A binder for this site on the single-stranded DNA-binding protein of Gammaproteobacteria faces a mixed chemical problem. The surface combines greasy side chains, acidic groups and backbone atoms able to form hydrogen bonds. Covering the greasy parts is generally favorable, but a polar group stripped of water needs a new partner.

Target sequence: MSNDLNRCEFIGRLGADPDLNFTAKGVAVARFSLAVNKRWKDRGSGVQQEDTQWIRIVAFRGLAEVCGQYLSRGSRIFIAGEMKNRTFQDGERERRVTEIIAQEMLMLDSRGSRSATPDTSSPHRSWGQMHPAYKKD

Starting binder: PRELDEAEIEEAMRDVVEEMRRAGIELTPANFQAAAKAKYRASSSNRSLRLIVLRFLDYLRRQAQ

Co-folded model of the target and the binder:
Amino acid sequence: MSNDLNRCEFIGRLGADPDLNFTAKGVAVARFSLAVNKRWKDRGSGVQQEDTQWIRIVAFRGLAEVCGQYLSRGSRIFIAGEMKNRTFQDGERERRVTEIIAQEMLMLDSRGSRSATPDTSSPHRSWGQMHPAYKKD
Amino acid sequence: PRELDEAEIEEAMRDVVEEMRRAGIELTPANFQAAAKAKYRASSSNRSLRLIVLRFLDYLRRQAQ
Repeated sequence: MSNDLNRCEFIGRLGADPDLNFTAKGVAVARFSLAVNKRWKDRGSGVQQEDTQWIRIVAFRGLAEVCGQYLSRGSRIFIAGEMKNRTFQDGERERRVTEIIAQEMLMLDSRGSRSATPDTSSPHRSWGQMHPAYKKD
Repeated sequence: PRELDEAEIEEAMRDVVEEMRRAGIELTPANFQAAAKAKYRASSSNRSLRLIVLRFLDYLRRQAQ
């Protein structure tokens, strides 16, 4: 029995510094929002248009530590991960949120920082194999 | 709030650890984060505070060896 595919990929900038916390078992958790912009020219008016999608990212363990150490408001990054819908109670109201559980992160900041060295607990295998199209700016 | 350099981050981490030990507080990541926030939130940037906490995780790993 094979698993179905659940994979999302984004390039964008952090809207604020990562929020770094820990579970009761001491597992690091980093949360942040990624602004993913789209710009186009409206065909009717000729005016430039812009749309921004805010993507909620959650990272765990070693990846959370790397994100907390190296990322700040405005950092430009590539994220790949799994989409997860969850529910929680807010008073009497049930709320639903969509989060991306990060599996891969690559810093894309043009100011020259290239490498975050994840700790030895990082499970990621494809850090250095990002498709060349992402490197062209 | 100002950014701390590497040596200042190490010193801050060790100061918090020492204070926790004197108070008998268990050295967990959550307890350390709370103590570091209490001591440095007003005087350090959010990034420096995160780096202090992350230095503590490295400290714990070294103690386990």

The binder approaches with its second and third helices. They meet a target strand carrying Leu20 and Phe22, a helix carrying Glu65, Gly68 and Gln69, and loops that include Asp17 and Leu71. All structures here are modelled, and every effect on binding comes from computation rather than experiment. Each variant is built on the current lead, the best design so far, and compared with it.

## Variant 1: position 57

Problem: Binder Leu57, in helix 3, lies against target Phe22 and Glu65. What happens on changing Leu57 to Val?

Solution: The change is predicted to improve binding. Valine keeps the Phe22 contact and gives up Glu65, while binder Pro29 gains target Gly26 and binder Arg50 gains target Pro18. The shorter side chain may let the binder settle better. Val57 is carried forward.

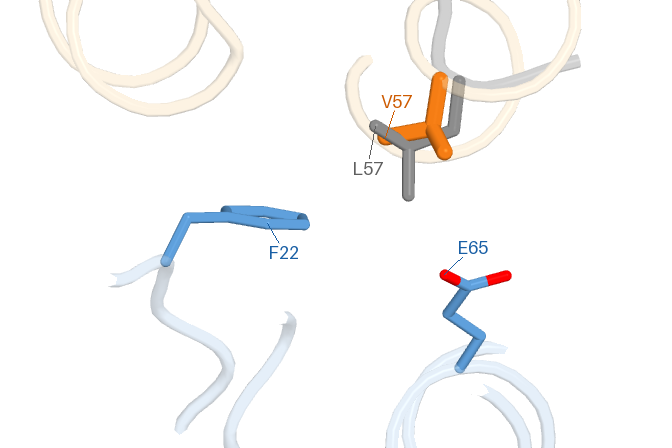
Leu57 to Val beside target Phe22 and Glu65, with the old side chain gray, the new one orange and target residues blue. In every panel, a dashed line is a polar contact in that particular model; the text follows the consensus of the predictions, so the two can differ.

## Variant 2: positions 46, 54 and 57

Problem: How does helix 3 respond to Asn46 to Gln, Leu54 to Tyr and Val57 to Trp?

Solution: Binding is predicted to be greatly impaired, and no reliable pose emerges. Asn46 only grazed target Asp17, but Leu54 rested on target Leu20, Glu65 and Gln69, and Val57 on Phe22. Two large rings may crowd this surface, though no single change is isolated.

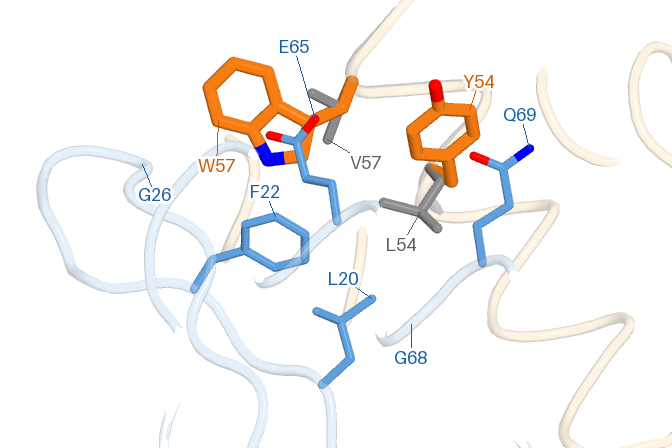
Leu54 to Tyr and Val57 to Trp, overlaid on the earlier pose near target Leu20, Phe22 and Glu65.

## Variant 3: three arginines

Problem: What follows from Arg47 to Asn, Arg50 to Ile and Arg61 to Ser, all in helix 3?

Solution: The trio is predicted to impair binding severely, leaving the pose uncertain. Arg47 made little contact, but Arg50 and Arg61 formed salt bridges with target Asp17 and Glu65, and Arg50 hydrogen-bonded to the backbone of target Gly68 and Leu71. The shorter, uncharged replacements probably cannot reproduce this network.

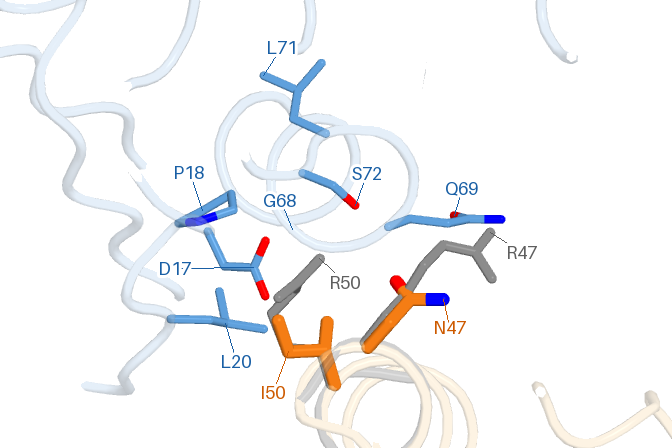
Arg50 to Ile and Arg47 to Asn, overlaid on the earlier pose near target Asp17, Gly68 and Leu71.

## Variant 4: positions 29, 47 and 54

Problem: What comes of Pro29 to Leu in helix 2, with Arg47 to Lys and Leu54 to Gln?

Solution: This combination is predicted to impair binding. In a different pose, position 29 trades target Phe22 and Gly26 for Ala24, Lys47 has no stable contact, and Gln54 leaves the leucine's patch to brush target Ala24 and Gly26. Lost hydrophobic packing may contribute, but the effects cannot be separated.

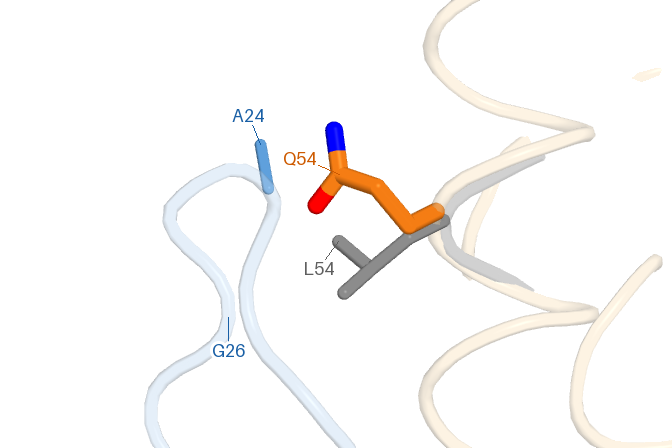
Leu54 to Gln near target Ala24 and Gly26, with the old binder overlaid on the new pose.

## Variant 5: position 33

Problem: Binder Gln33, in helix 2, hydrogen-bonds to the backbone of target Leu20. What does Gln33 to Phe do?

Solution: It is predicted to impair binding sharply. The ring cannot form that bond and only skims target Leu20 and Asn21, apparently offering little in exchange. Binder Asn46 also replaces Arg50 in packing against target Asp17.

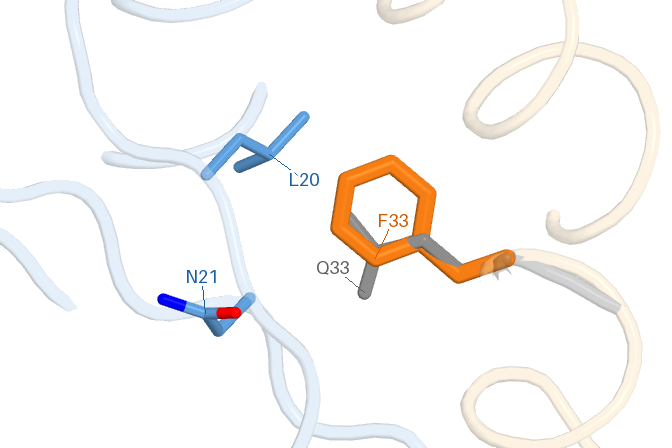
Gln33 to Phe near target Leu20 and Asn21, with the old binder overlaid on the new pose.

## Variant 6: position 57

Problem: Val57 touches the ring of target Phe22. How does Val57 to Tyr fare?

Solution: The prediction is heavily impaired binding, with no trustworthy pose. Aromatic rings often pair well, but this spot seems short of room, consistent with valine outperforming leucine.

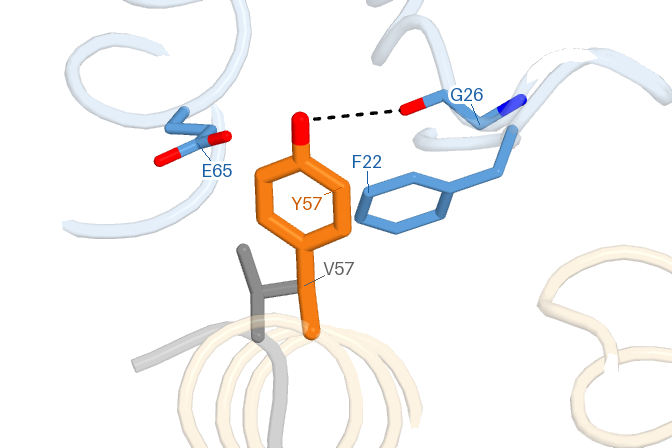
Val57 to Tyr beside target Phe22, Gly26 and Glu65.

## Variant 7: position 33

Problem: Glutamate resembles glutamine in shape but carries a charge. What is the effect of Gln33 to Glu?

Solution: Binding is predicted to be badly impaired. The pose shifts, and Glu33 exchanges the bond to target Leu20 for one to the Phe22 backbone, while leaning on Asn21. Glutamate lacks the amide's hydrogen-bond donor, which may force this rearrangement.

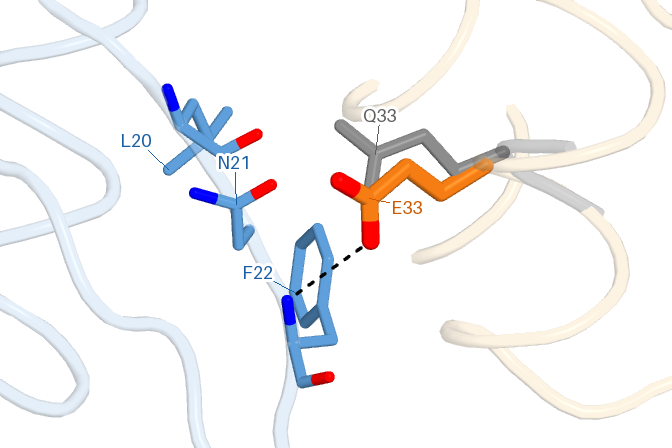
Gln33 to Glu beside target Leu20, Asn21 and Phe22.

## Variant 8: position 54

Problem: Leu54 spans the target's strand and helix. What happens with Leu54 to Val?

Solution: This change is predicted to impair binding greatly, and the binder finds no convincing placement. Valine is hydrophobic but shorter, and probably cannot reach target Leu20, Glu65 and Gln69 together.

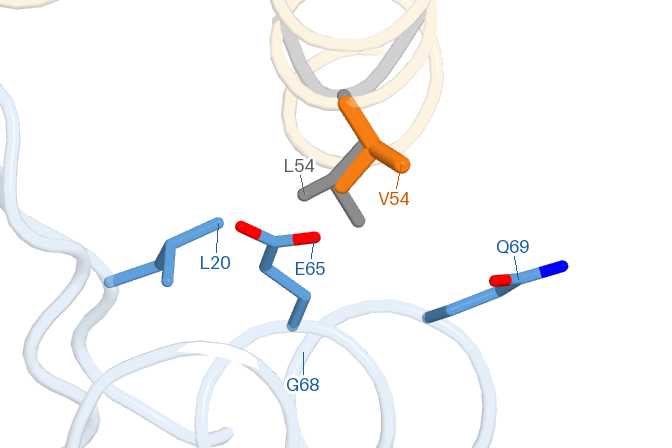
Leu54 to Val, overlaid on the earlier pose near target Leu20, Glu65 and Gln69.

## Variant 9: position 29

Problem: Pro29 sits against target Phe22 and Gly26. How does Pro29 to Phe affect binding?

Solution: A severe impairment is predicted, without a dependable pose. Compact, rigid proline may fit here, and support helix 2, in a way that a bulky ring cannot.

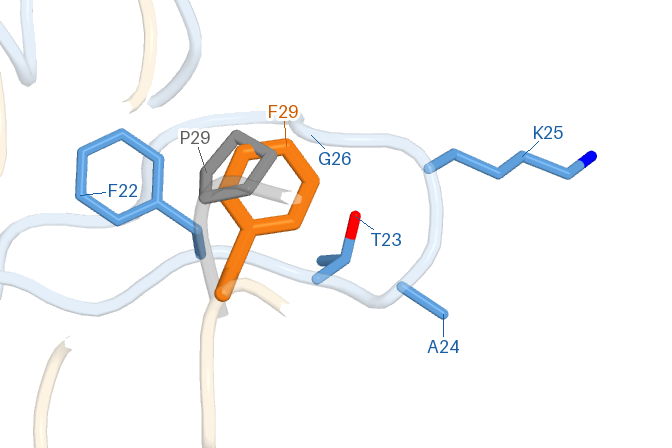
Pro29 to Phe beside target Phe22, Ala24 and Gly26.

## Variant 10: position 54

Problem: Methionine is hydrophobic and close to leucine in size. What does Leu54 to Met bring?

Solution: It is predicted to impair binding drastically, and the pose becomes unreliable. Leucine's branched shape, beyond mere greasiness, seems to matter between target Leu20 and the helix bearing Gln69.

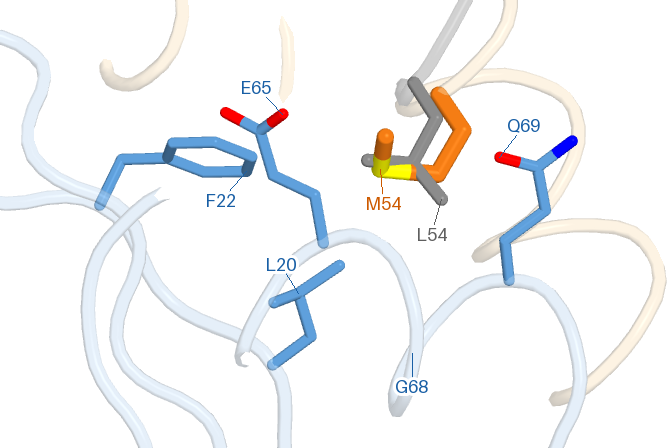
Leu54 to Met beside target Leu20, Glu65 and Gln69.

## Variant 11: position 30

Problem: Ala30, in helix 2, only grazes target Phe22. What follows from Ala30 to Gln?

Solution: The change is predicted to improve binding. Gln30 hydrogen-bonds to the backbone of target Phe22 and packs against Phe22 and Thr23. Its length and amide plausibly engage a strand edge that alanine leaves unused. Gln30 joins Val57 in the current lead.

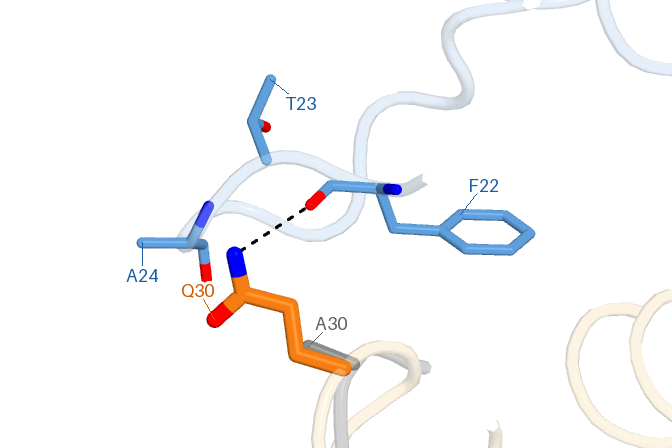
Ala30 to Gln beside target Phe22, Thr23 and Ala24.

## Variant 12: position 54

Problem: With Gln30 in place, how does Leu54 to Met behave?

Solution: Again, binding is predicted to be greatly impaired, with no reliable pose. Leucine here contacts target Leu20, Glu65, Gly68 and Gln69, and the added hydrogen bond from Gln30 apparently cannot compensate for replacing it.

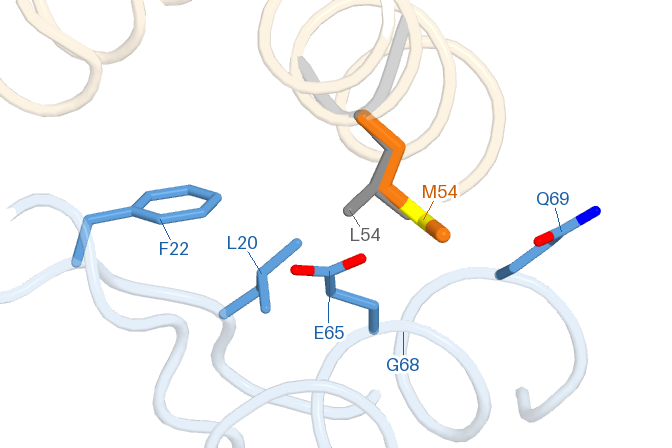
Leu54 to Met, overlaid on the earlier pose near target Leu20, Gly68 and Gln69.

## Variant 13: position 33

Problem: Tyrosine offers both a ring and a hydroxyl. What does Gln33 to Tyr do?

Solution: On this lead, it is predicted to impair binding strongly. Tyr33 rests on target Leu20 but loses glutamine's backbone bond and Phe22 contact, and binder Arg50 loses its salt bridge to target Asp17. The ring may not seat well among its present neighbors.

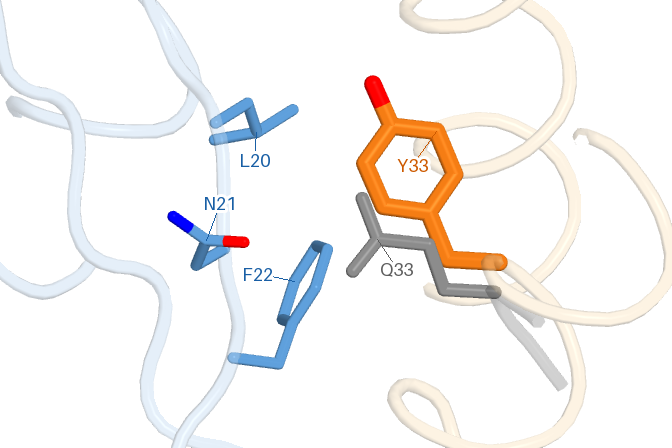
Gln33 to Tyr beside target Leu20, Asn21 and Phe22.

## Variant 14: positions 17, 33 and 49

Problem: What if Gln33 to Tyr comes with Val17 to Ile in binder helix 1 and Leu49 to Val in helix 3?

Solution: Predicted binding is greatly impaired. Binder positions 17 and 49 make no stable target contact before or after. Tyr33 again packs only on target Leu20, and binder Gln30 loses target Thr23. The added changes do not offset the tyrosine's cost.

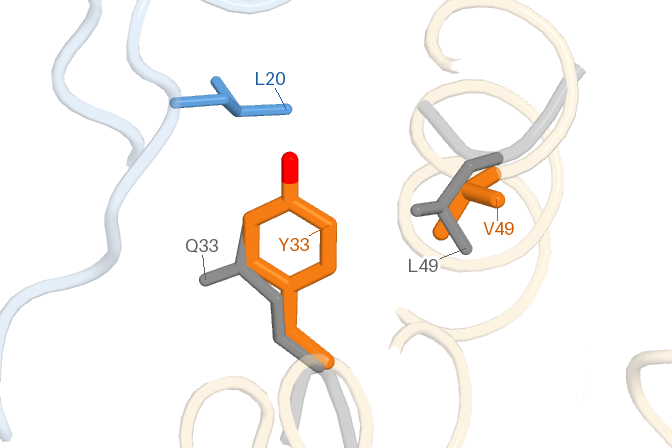
Gln33 to Tyr and Leu49 to Val with target Leu20, the old binder overlaid on the new pose.

## Variant 15: positions 33, 53 and 57

Problem: Three binder residues touch target Phe22. What results from changing them together, Gln33 to Glu, Val53 to Asp and Val57 to Tyr?

Solution: The set is predicted to impair binding severely, and no credible pose remains. Two acids would be poor company for a hydrophobic ring. Glu33 and Tyr57 each fared badly alone, so the part played by Asp53 is unknown.

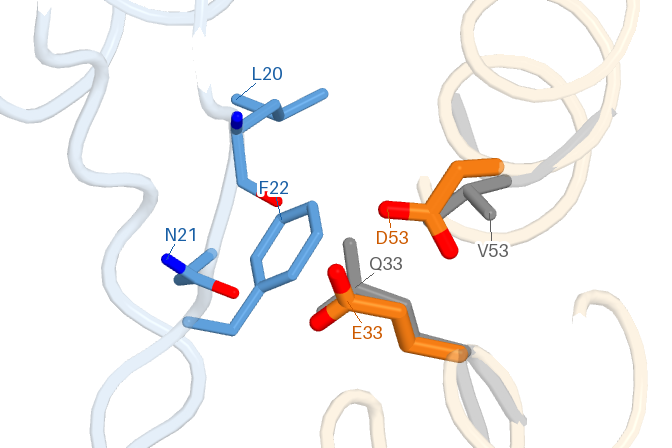
Gln33 to Glu and Val53 to Asp, overlaid on the earlier pose near target Leu20, Asn21 and Phe22.

## Variant 16: position 32

Problem: Phe32, in helix 2, has no stable target contact. What happens with Phe32 to His?

Solution: Binding is predicted to be heavily impaired, with the pose in doubt. Interface contacts do not explain this. Phe32 may support the binder's own fold, a job less suited to polar histidine.

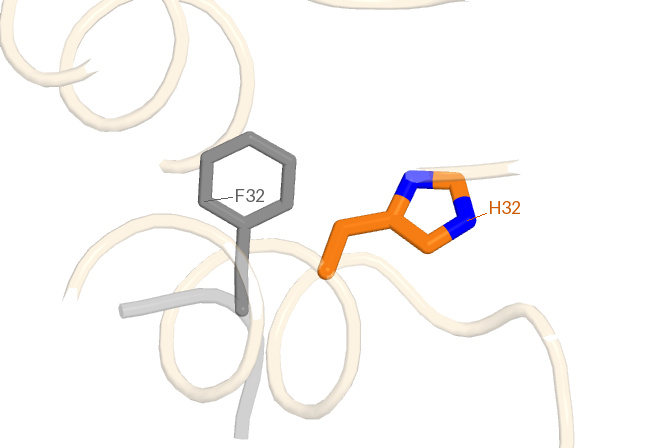
Phe32 to His, overlaid on the earlier pose, with no target residue close enough to draw.

## Variant 17: position 9

Problem: Ile9, in helix 1, also lacks a stable target contact. How does Ile9 to Val fare?

Solution: Predicted binding is essentially unchanged. Valine likewise stays off the target, and although binder Arg50 stops packing against target Asp17, that seems to cost little. The current lead keeps Ile9.

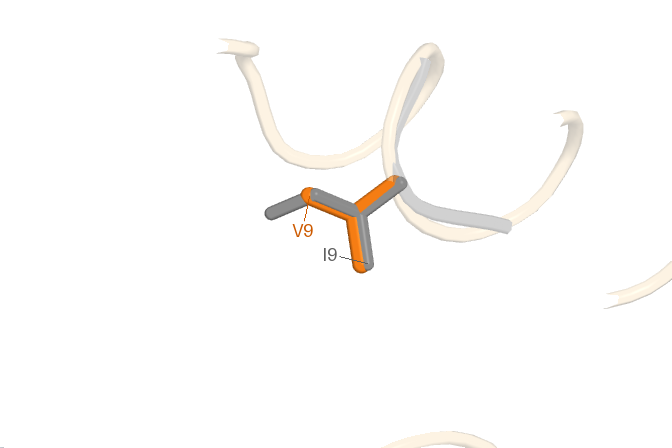
Ile9 to Val, with no target residue close enough to draw.

## Variant 18: position 30

Problem: Gln30 bonds to the target's backbone. What is the effect of Gln30 to Glu?

Solution: The change is predicted to impair binding. Glu30 loses the bond and merely brushes target Phe22 and Ala24, suggesting that the neutral amide matters. Binder Gln33 also loses Phe22, and Arg50 loses its salt bridge to target Asp17.

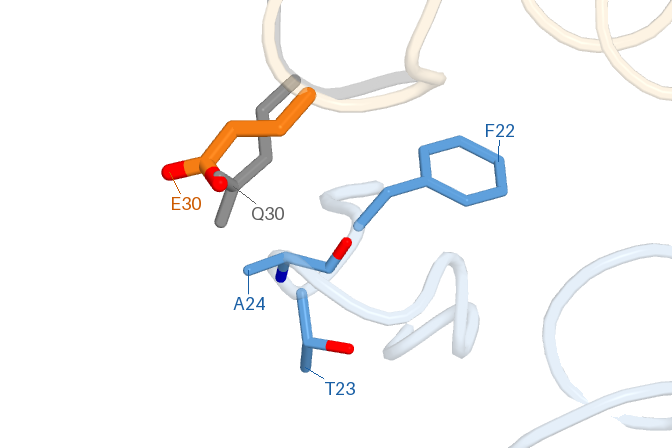
Gln30 to Glu beside target Phe22, Thr23 and Ala24.

## Variant 19: positions 33, 35 and 53

Problem: What comes of Gln33 to Tyr and Ala35 to Arg in helix 2, with Val53 to Gly in helix 3?

Solution: Together they are predicted to improve binding. Tyr33 gives up the backbone bond but packs on both target Leu20 and Phe22. Gly53 hardly touches Phe22, where valine packed, and position 35 still has no stable target contact. Tyr33 alone fared badly on the same lead, so its companions matter. Removing valine's side chain plausibly makes room for the ring, though Arg35 may also contribute. All three changes are kept.

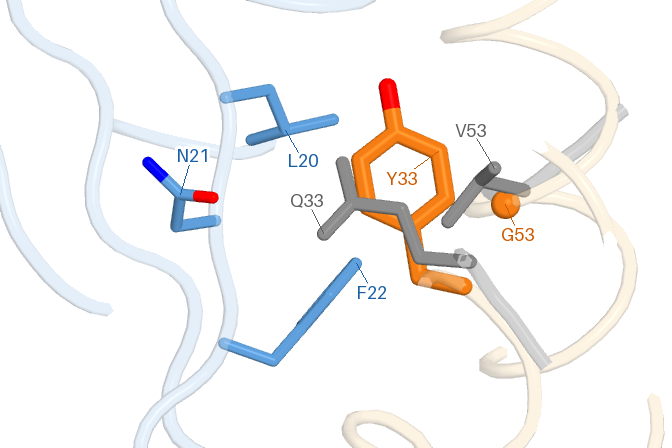
Gln33 to Tyr and Val53 to Gly beside target Leu20, Asn21 and Phe22.

## What this target wants

The best design overall is variant 19, carrying Gln30, Tyr33, Arg35, Gly53 and Val57. It is predicted to bind far better than the start, with a confidently modelled interface.

Final binder: PRELDEAEIEEAMRDVVEEMRRAGIELTPQNFYARAKAKYRASSSNRSLRLIGLRFVDYLRRQAQ

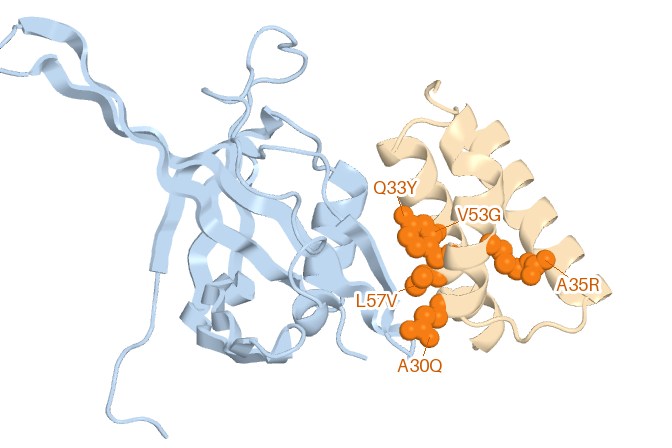
The final complex, with the target pale blue, the binder pale orange and side chains that differ from the start as orange spheres.

The predictions favor closely fitted packing around target Leu20 and Phe22. Binder position 54 prefers leucine, which links Leu20 to the target's helix, while Leu51 rests on target Gln69. Compact Pro29 and Val57 flank Phe22, and position 30 favors a neutral amide that bonds to its backbone. Position 33 suits glutamine, or tyrosine when accompanied by Gly53 and Arg35.

The favored design also keeps its helix 3 arginines, although they were only tested in combination. Arg47 bonds to the backbone of target Gln69, Arg50 to that of Gly68 and Leu71, and Arg61 forms a salt bridge with Glu65.

The predictions argue against large rings at binder positions 29 and 57, glutamate at 30 or 33, and even similar hydrophobic substitutes for Leu54. They also favor retaining Phe32, although it makes no stable contact with the target.